# Editing a minibinder against an ABM domain-containing protein from Aquimarina

Target sequence: MNKLILVIMVNLLFNCTTKPDQNNSSMKTTPKVVEVVLFEAYPGYSKEDVKTALASLNDIVKLYHGFVERTTASNGDGKYVDIVYWNDMKSAKAAAEDLTKNQDAAAVFNIIKPESIQMYHFDAFNQFEE

Starting binder sequence: MDDQAELFEIFGRHFKEALEEFRNVDPGDEAKARQLVQYLEMYLSLMKSLVQESLGSPYYERMLEEFQRYIREFQEAVEEFERRQQ

Backbone model:
Amino acid sequence: MNKLILVIMVNLLFNCTTKPDQNNSSMKTTPKVVEVVLFEAYPGYSKEDVKTALASLNDIVKLYHGFVERTTASNGDGKYVDIVYWNDMKSAKAAAEDLTKNQDAAAVFNIIKPESIQMYHFDAFNQFEE
Amino acid sequence: MDDQAELFEIFGRHFKEALEEFRNVDPGDEAKARQLVQYLEMYLSLMKSLVQESLGSPYYERMLEEFQRYIREFQEAVEEFERRQQ
């Protein structure tokens, strides 16, 4: 097989699979609830370990009914935010009831200074993606 | 009942369950005791956040009274645990 043909075929596959869908998000309903949790990690954990532990909750949280999207972020100075989008408040409450006692999440909760936790829920009224 | 009050009741139930477990923990099992204290403090912080967001709610006074009671119960349980270690 010609090596030039192989390179072209690989590039075409990647280009086709990576093209963004610029109109898709404008057709979706806005998630009804934005859950925001602010917290700090104990100083004995490296930033990489904290980020890895927080990301590991994706595998649990994504399975809750009504889950839409999760974003975790850091200010680079030991402060973190966990933002979860829910279809409705009923879904957010059901997830909170299960997750906060879920033993599979216990190792992640041990990293967090519990006294630093602040939690808020907002009604979403606008979502824009370019 | 509004959504902040409902969440407060959820975390209050979890707090009470963890508190009962903590009152019965083997004083020699320091790892388990520490884990339970971590959860108890987490539930208190979540409930505090909900009370602070409910200033205009008709449920505010009840939530504040219950939250203050939970703090007292936690302090008492910690003192009892410390006595059991001696």

All structures and outcomes here are computed by a model, and none has been tested experimentally.

## Y to H at position 43

What does a smaller ring do in the binder's second helix? It is predicted to improve binding, and this mutant becomes the incumbent, the design to beat. Tyrosine lies against target T100 and hydrogen-bonds to its backbone, whereas histidine only grazes it. The binder shifts and its H14 gains a hydrogen bond to T100, so the benefit may be indirect.

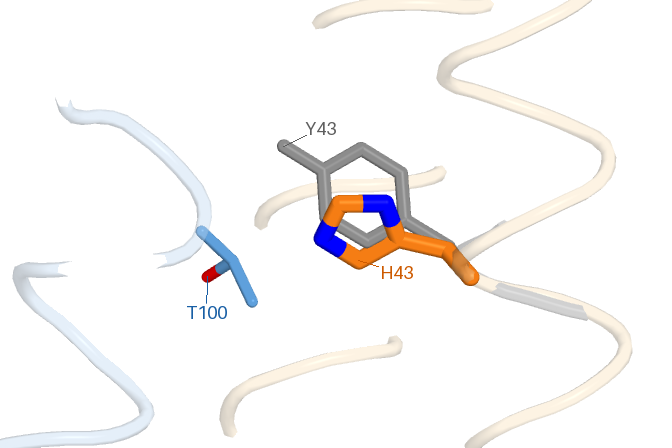
Y to H at position 43 beside target T100, with the old side chain gray, the new one orange and the target blue. The close-ups each come from a single predicted structure, whose polar contacts are dashed; the text follows the consensus of the predictions, so the two can differ.

## H to R at position 14

How does arginine fare in the first helix? The mutant scores far below the incumbent. Arginine forms a salt bridge with target E97, but loses histidine's hydrogen bond to target T100 and brings positive charge near target K101. Binder E17 also loses its salt bridge to K101, and these costs probably outweigh the new pairing.

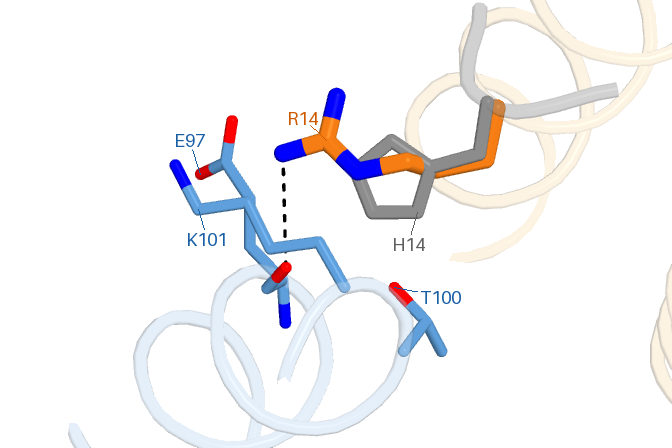
H to R at position 14, with target E97, T100 and K101.

## Q to I at position 52

Does a hydrophobic residue matter late in the second helix? The edit is predicted to be neutral and is not kept. Although the pose shifts, neither side chain touches the target consistently.

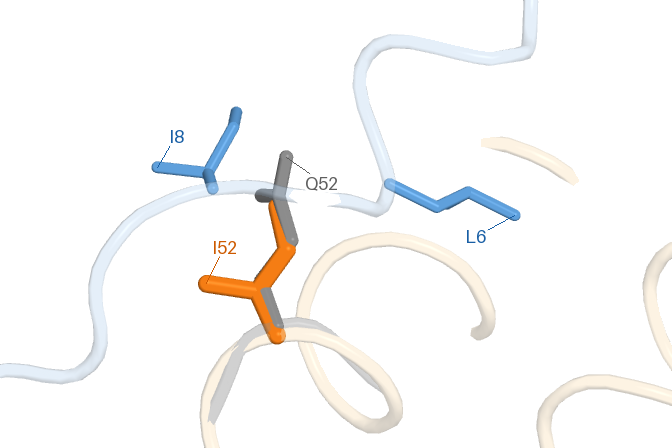
Q to I at position 52, with target L6 and I8.

## E to I at position 53

And isoleucine one position along? It is predicted to be strongly deleterious. Glutamate rests against target Y120, while the mutant cannot be placed reliably on the target. A short, branched side chain may suit this spot poorly, but the cause is uncertain.

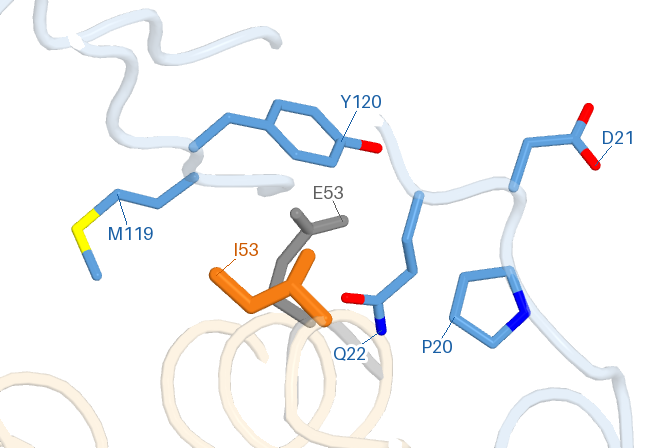
E to I at position 53, overlaid on the earlier pose near target P20, M119 and Y120.

## V to I at position 37

What comes of an extra carbon in the second helix? The edit is predicted to be harmless, but the incumbent stays. Neither residue makes lasting contact with the target, so the added bulk probably has little to act on.

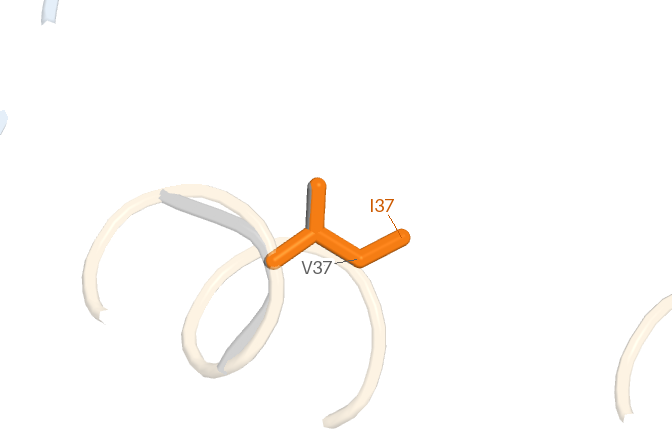
V to I at position 37, with no target residue near enough to show.

## H to N at position 14 and E to Y at position 53

How do an amide and an aromatic ring work together? The pair is predicted to impair binding. Asparagine hydrogen-bonds to target T100 and K101 but lacks histidine's packing against target E97 and K101. Tyrosine keeps the contact with target Y120 and adds F122. Binder E17 loses its salt bridge to K101, and binder L50 leaves target M119. Either edit could be responsible.

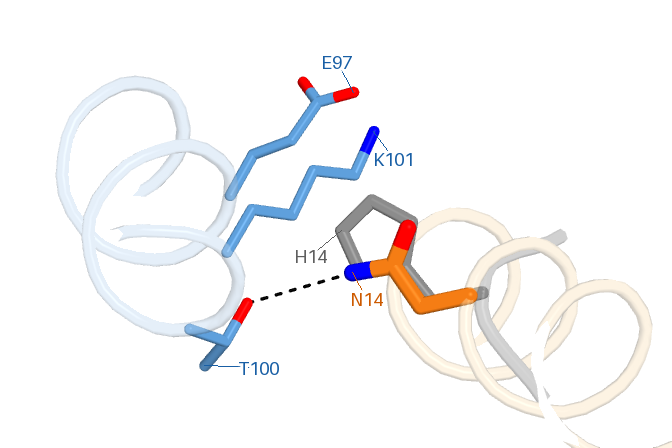
H to N at position 14, with target E97, T100 and K101.

## L to N at position 7

What if this first-helix leucine turns polar? The mutant scores far below the incumbent. Leucine nestles against target M89 and K93, and with asparagine the model finds no dependable binding arrangement. The site probably needs a nonpolar side chain.

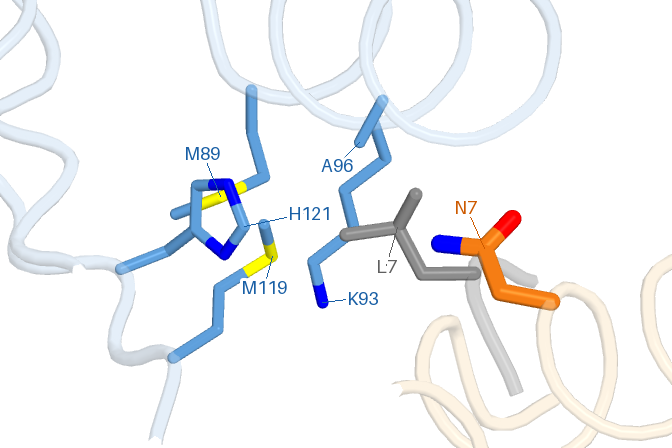
L to N at position 7, with target M89, K93 and A96.

## Q to H at position 38

What does swapping an amide for a ring do in the second helix? It is predicted to boost binding, giving a new incumbent. Histidine preserves glutamine's hydrogen bonds to the backbone of target F109 and I112, along with its contact with P114. It packs against target Y42 instead of hydrogen-bonding to it, and also meets N110. The ring plausibly adds contact surface while still satisfying the backbone.

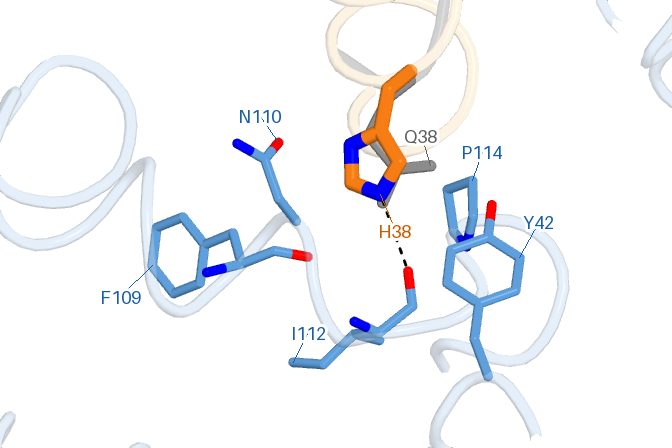
Q to H at position 38, with target Y42, F109, N110, I112 and P114.

## H to Y at position 43

What happens when the original tyrosine returns? The edit is predicted to be neutral, so histidine stays. Tyrosine regains its packing and backbone hydrogen bond at target T100, while binder H14 and Y39 lose their hydrogen bonds to that residue. These exchanges may cancel, and histidine's earlier advantage seems to depend on the surrounding design.

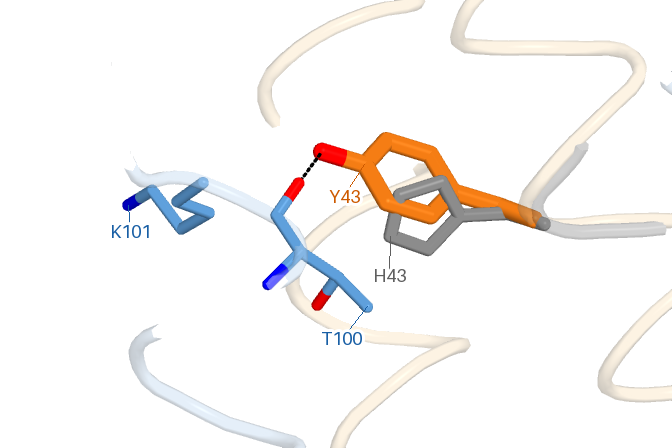
H to Y at position 43, with target T100 and K101.

## I to L at position 10

Does side-chain branching matter here in the first helix? The mutant scores level with the incumbent and is set aside. Both isomers lie against target E97, and binder R13 loses its salt bridge to E97 with no evident net cost.

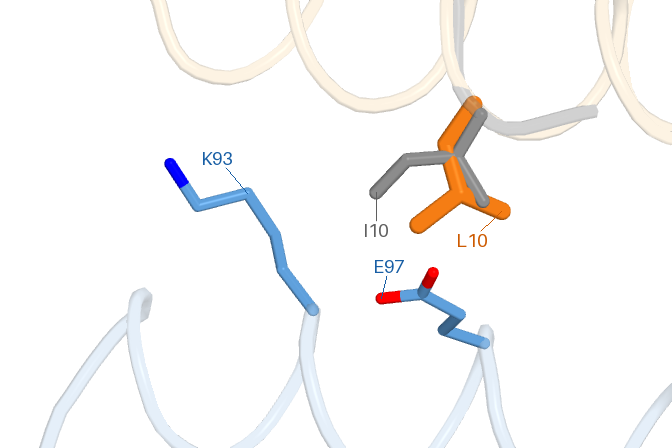
I to L at position 10, with target K93 and E97.

## L to R at position 7

How does a long, positive side chain do here? It is predicted to diminish binding sharply. Arginine still touches target K93 but gives up target M89, and binder L46 loses target I117. As with asparagine, removing a hydrophobic contact is a likely cause.

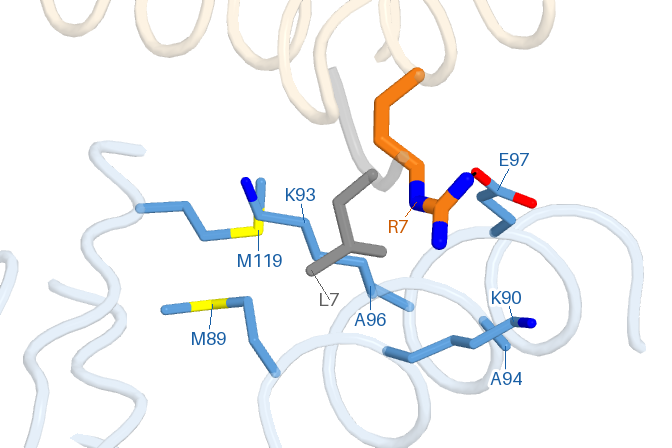
L to R at position 7, with target M89, K93 and E97.

## F to Y at position 11

What does a hydroxyl on this first-helix ring change? The edit is predicted to be harmless, with no gain to carry forward. Both rings sit against target A96 and M119, suggesting that the shared aromatic surface does the work.

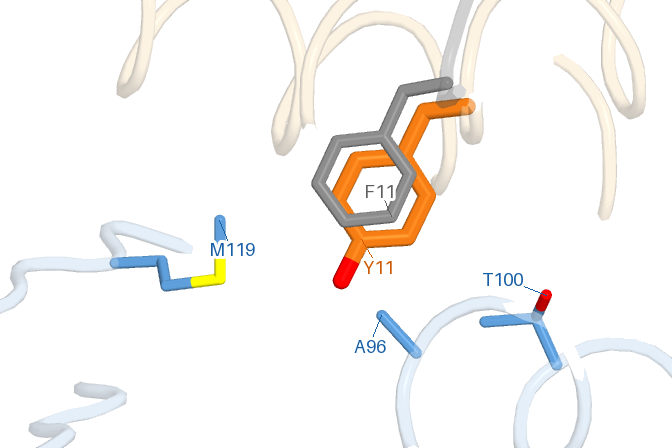
F to Y at position 11, with target A96, T100 and M119.

## L to D at position 7 and E to L at position 41

What follows when the first helix gains an acid and the second loses one? The pair is predicted to be very harmful. Aspartate loses target M89 and puts negative charge near target E97, while binder D3 and E6 lose their salt bridges to target K93. Leucine at 41 keeps glutamate's contacts with target I8 and P114 and removes a like charge near target E115. The earlier mutants point toward position 7 as the cause, though neither edit is tested alone.

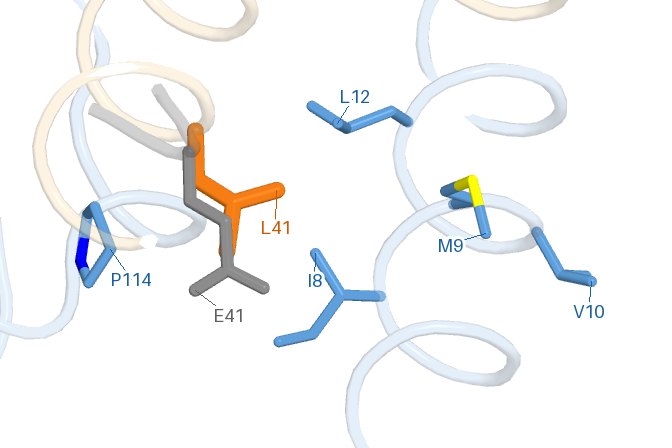
E to L at position 41, with target I8, L12 and P114.

## E to T at position 41 and K to R at position 48

How do these edits along the second helix combine? They are predicted to be beneficial, and both pass into the new incumbent. Threonine retains target I8 and P114 and packs against target E115, which glutamate probably repels. Lysine has no stable contact, whereas arginine lies against target N15 and hydrogen-bonds to the backbone of E115 and I117. Relieved repulsion and new bonding could both contribute, and their effects cannot be separated.

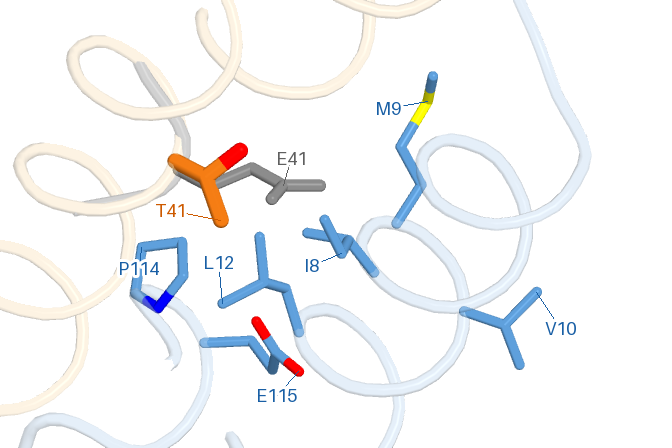
E to T at position 41, with target I8, P114 and E115.

## R to S at position 34

Does shortening this second-helix residue make a difference? The edit is predicted to be neutral and is dropped. Arginine has no regular partner and serine merely brushes target M1, so the position appears peripheral.

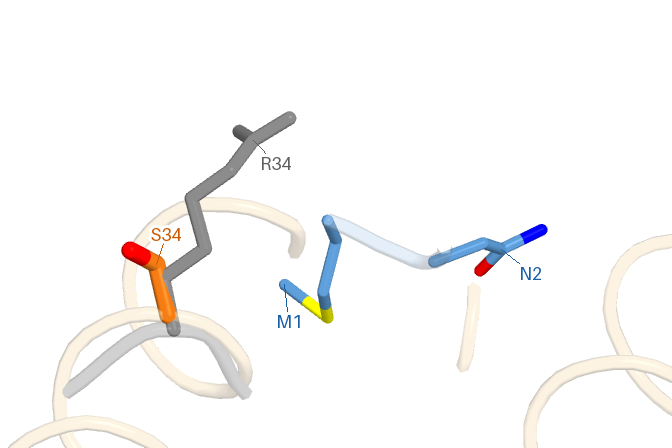
R to S at position 34, with target M1 and N2.

## H to Q at position 38 and T to K at position 41

What about restoring glutamine while adding a positive charge? The mutant scores below the incumbent. Glutamine keeps histidine's backbone hydrogen bonds and adds one to target Y42. Lysine holds target P114 but loses I8 and E115. As the pose shifts, binder L44, S45 and Q52 lose target L12, I117 and N15, respectively. Undoing an earlier gain and lengthening residue 41 may both matter.

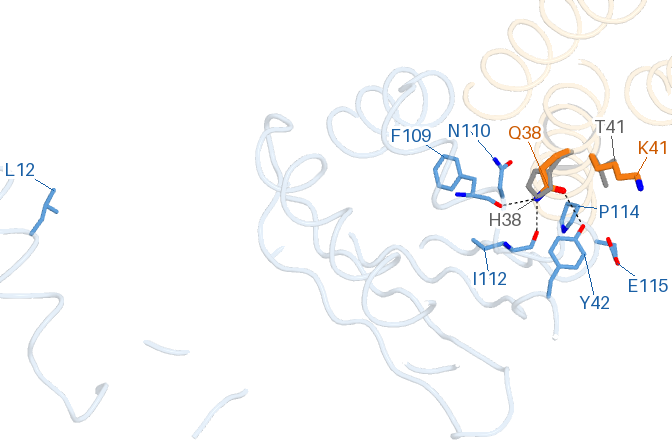
H to Q at position 38 and T to K at position 41, with target Y42, F109, I112, P114 and E115.

## Q to E at position 4 and T to D at position 41

How does an added acid on each of the first two helices fare? The pair is predicted to impair binding and is discarded. Position 4, in the first helix, has no steady contact either way. Aspartate, like lysine, keeps only target P114, and binder L44, S45 and Q52 lose the same contacts. This suggests that threonine's compact, uncharged shape matters, although no mutant isolates it.

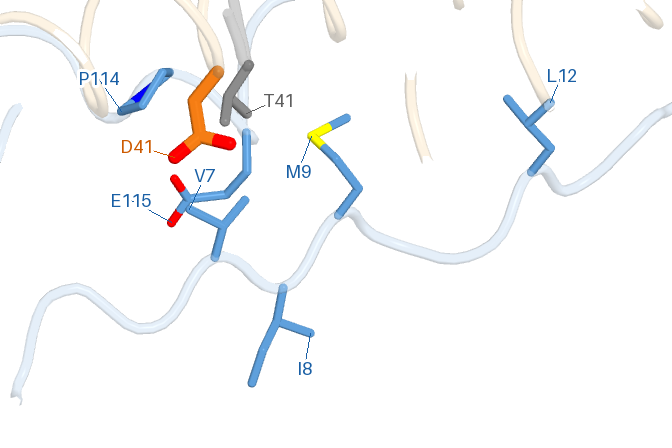
T to D at position 41, with target I8, P114 and E115.

## What this target wants

The best design carries Q to H at position 38, E to T at position 41, Y to H at position 43 and K to R at position 48. It scores far above the start, and its interface is predicted with confidence.

Final binder sequence: MDDQAELFEIFGRHFKEALEEFRNVDPGDEAKARQLVHYLTMHLSLMRSLVQESLGSPYYERMLEEFQRYIREFQEAVEEFERRQQ

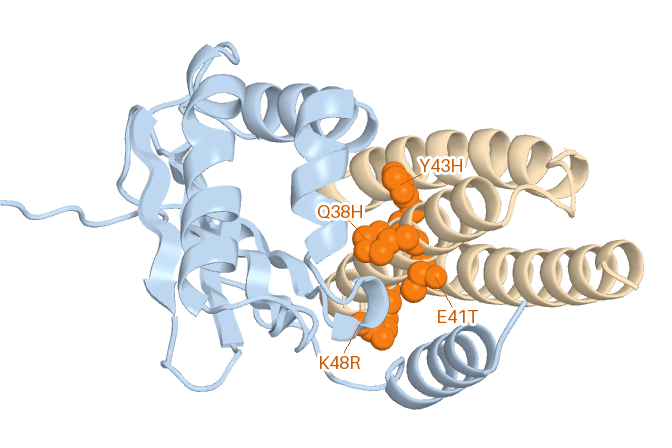
The final complex, with the target pale blue, the binder pale orange and the changed side chains as orange spheres.

On the binder's first helix, the predictions favor leucine at 7 beside target K93, an aromatic ring at 11 against target A96 and M119, and histidine at 14 bonding to target T100. Salt bridges to target K93, E97 and K101 accompany this packing.

On the second helix, they favor histidine at 38 against the backbone of target F109 and I112, threonine at 41 near target P114 together with arginine at 48 reaching the backbone of target E115 and I117, and glutamate at 53 beside target Y120. Binder M42, L46 and L50, never edited, cover target F109, I117 and M119. Positions 4, 34, 37 and 52 offer little evidence of a preference, and 43 takes either ring once H38 is present.

The predictions argue against polar or charged residues at 7, arginine at 14, isoleucine at 53 and, more tentatively, either charge at 41.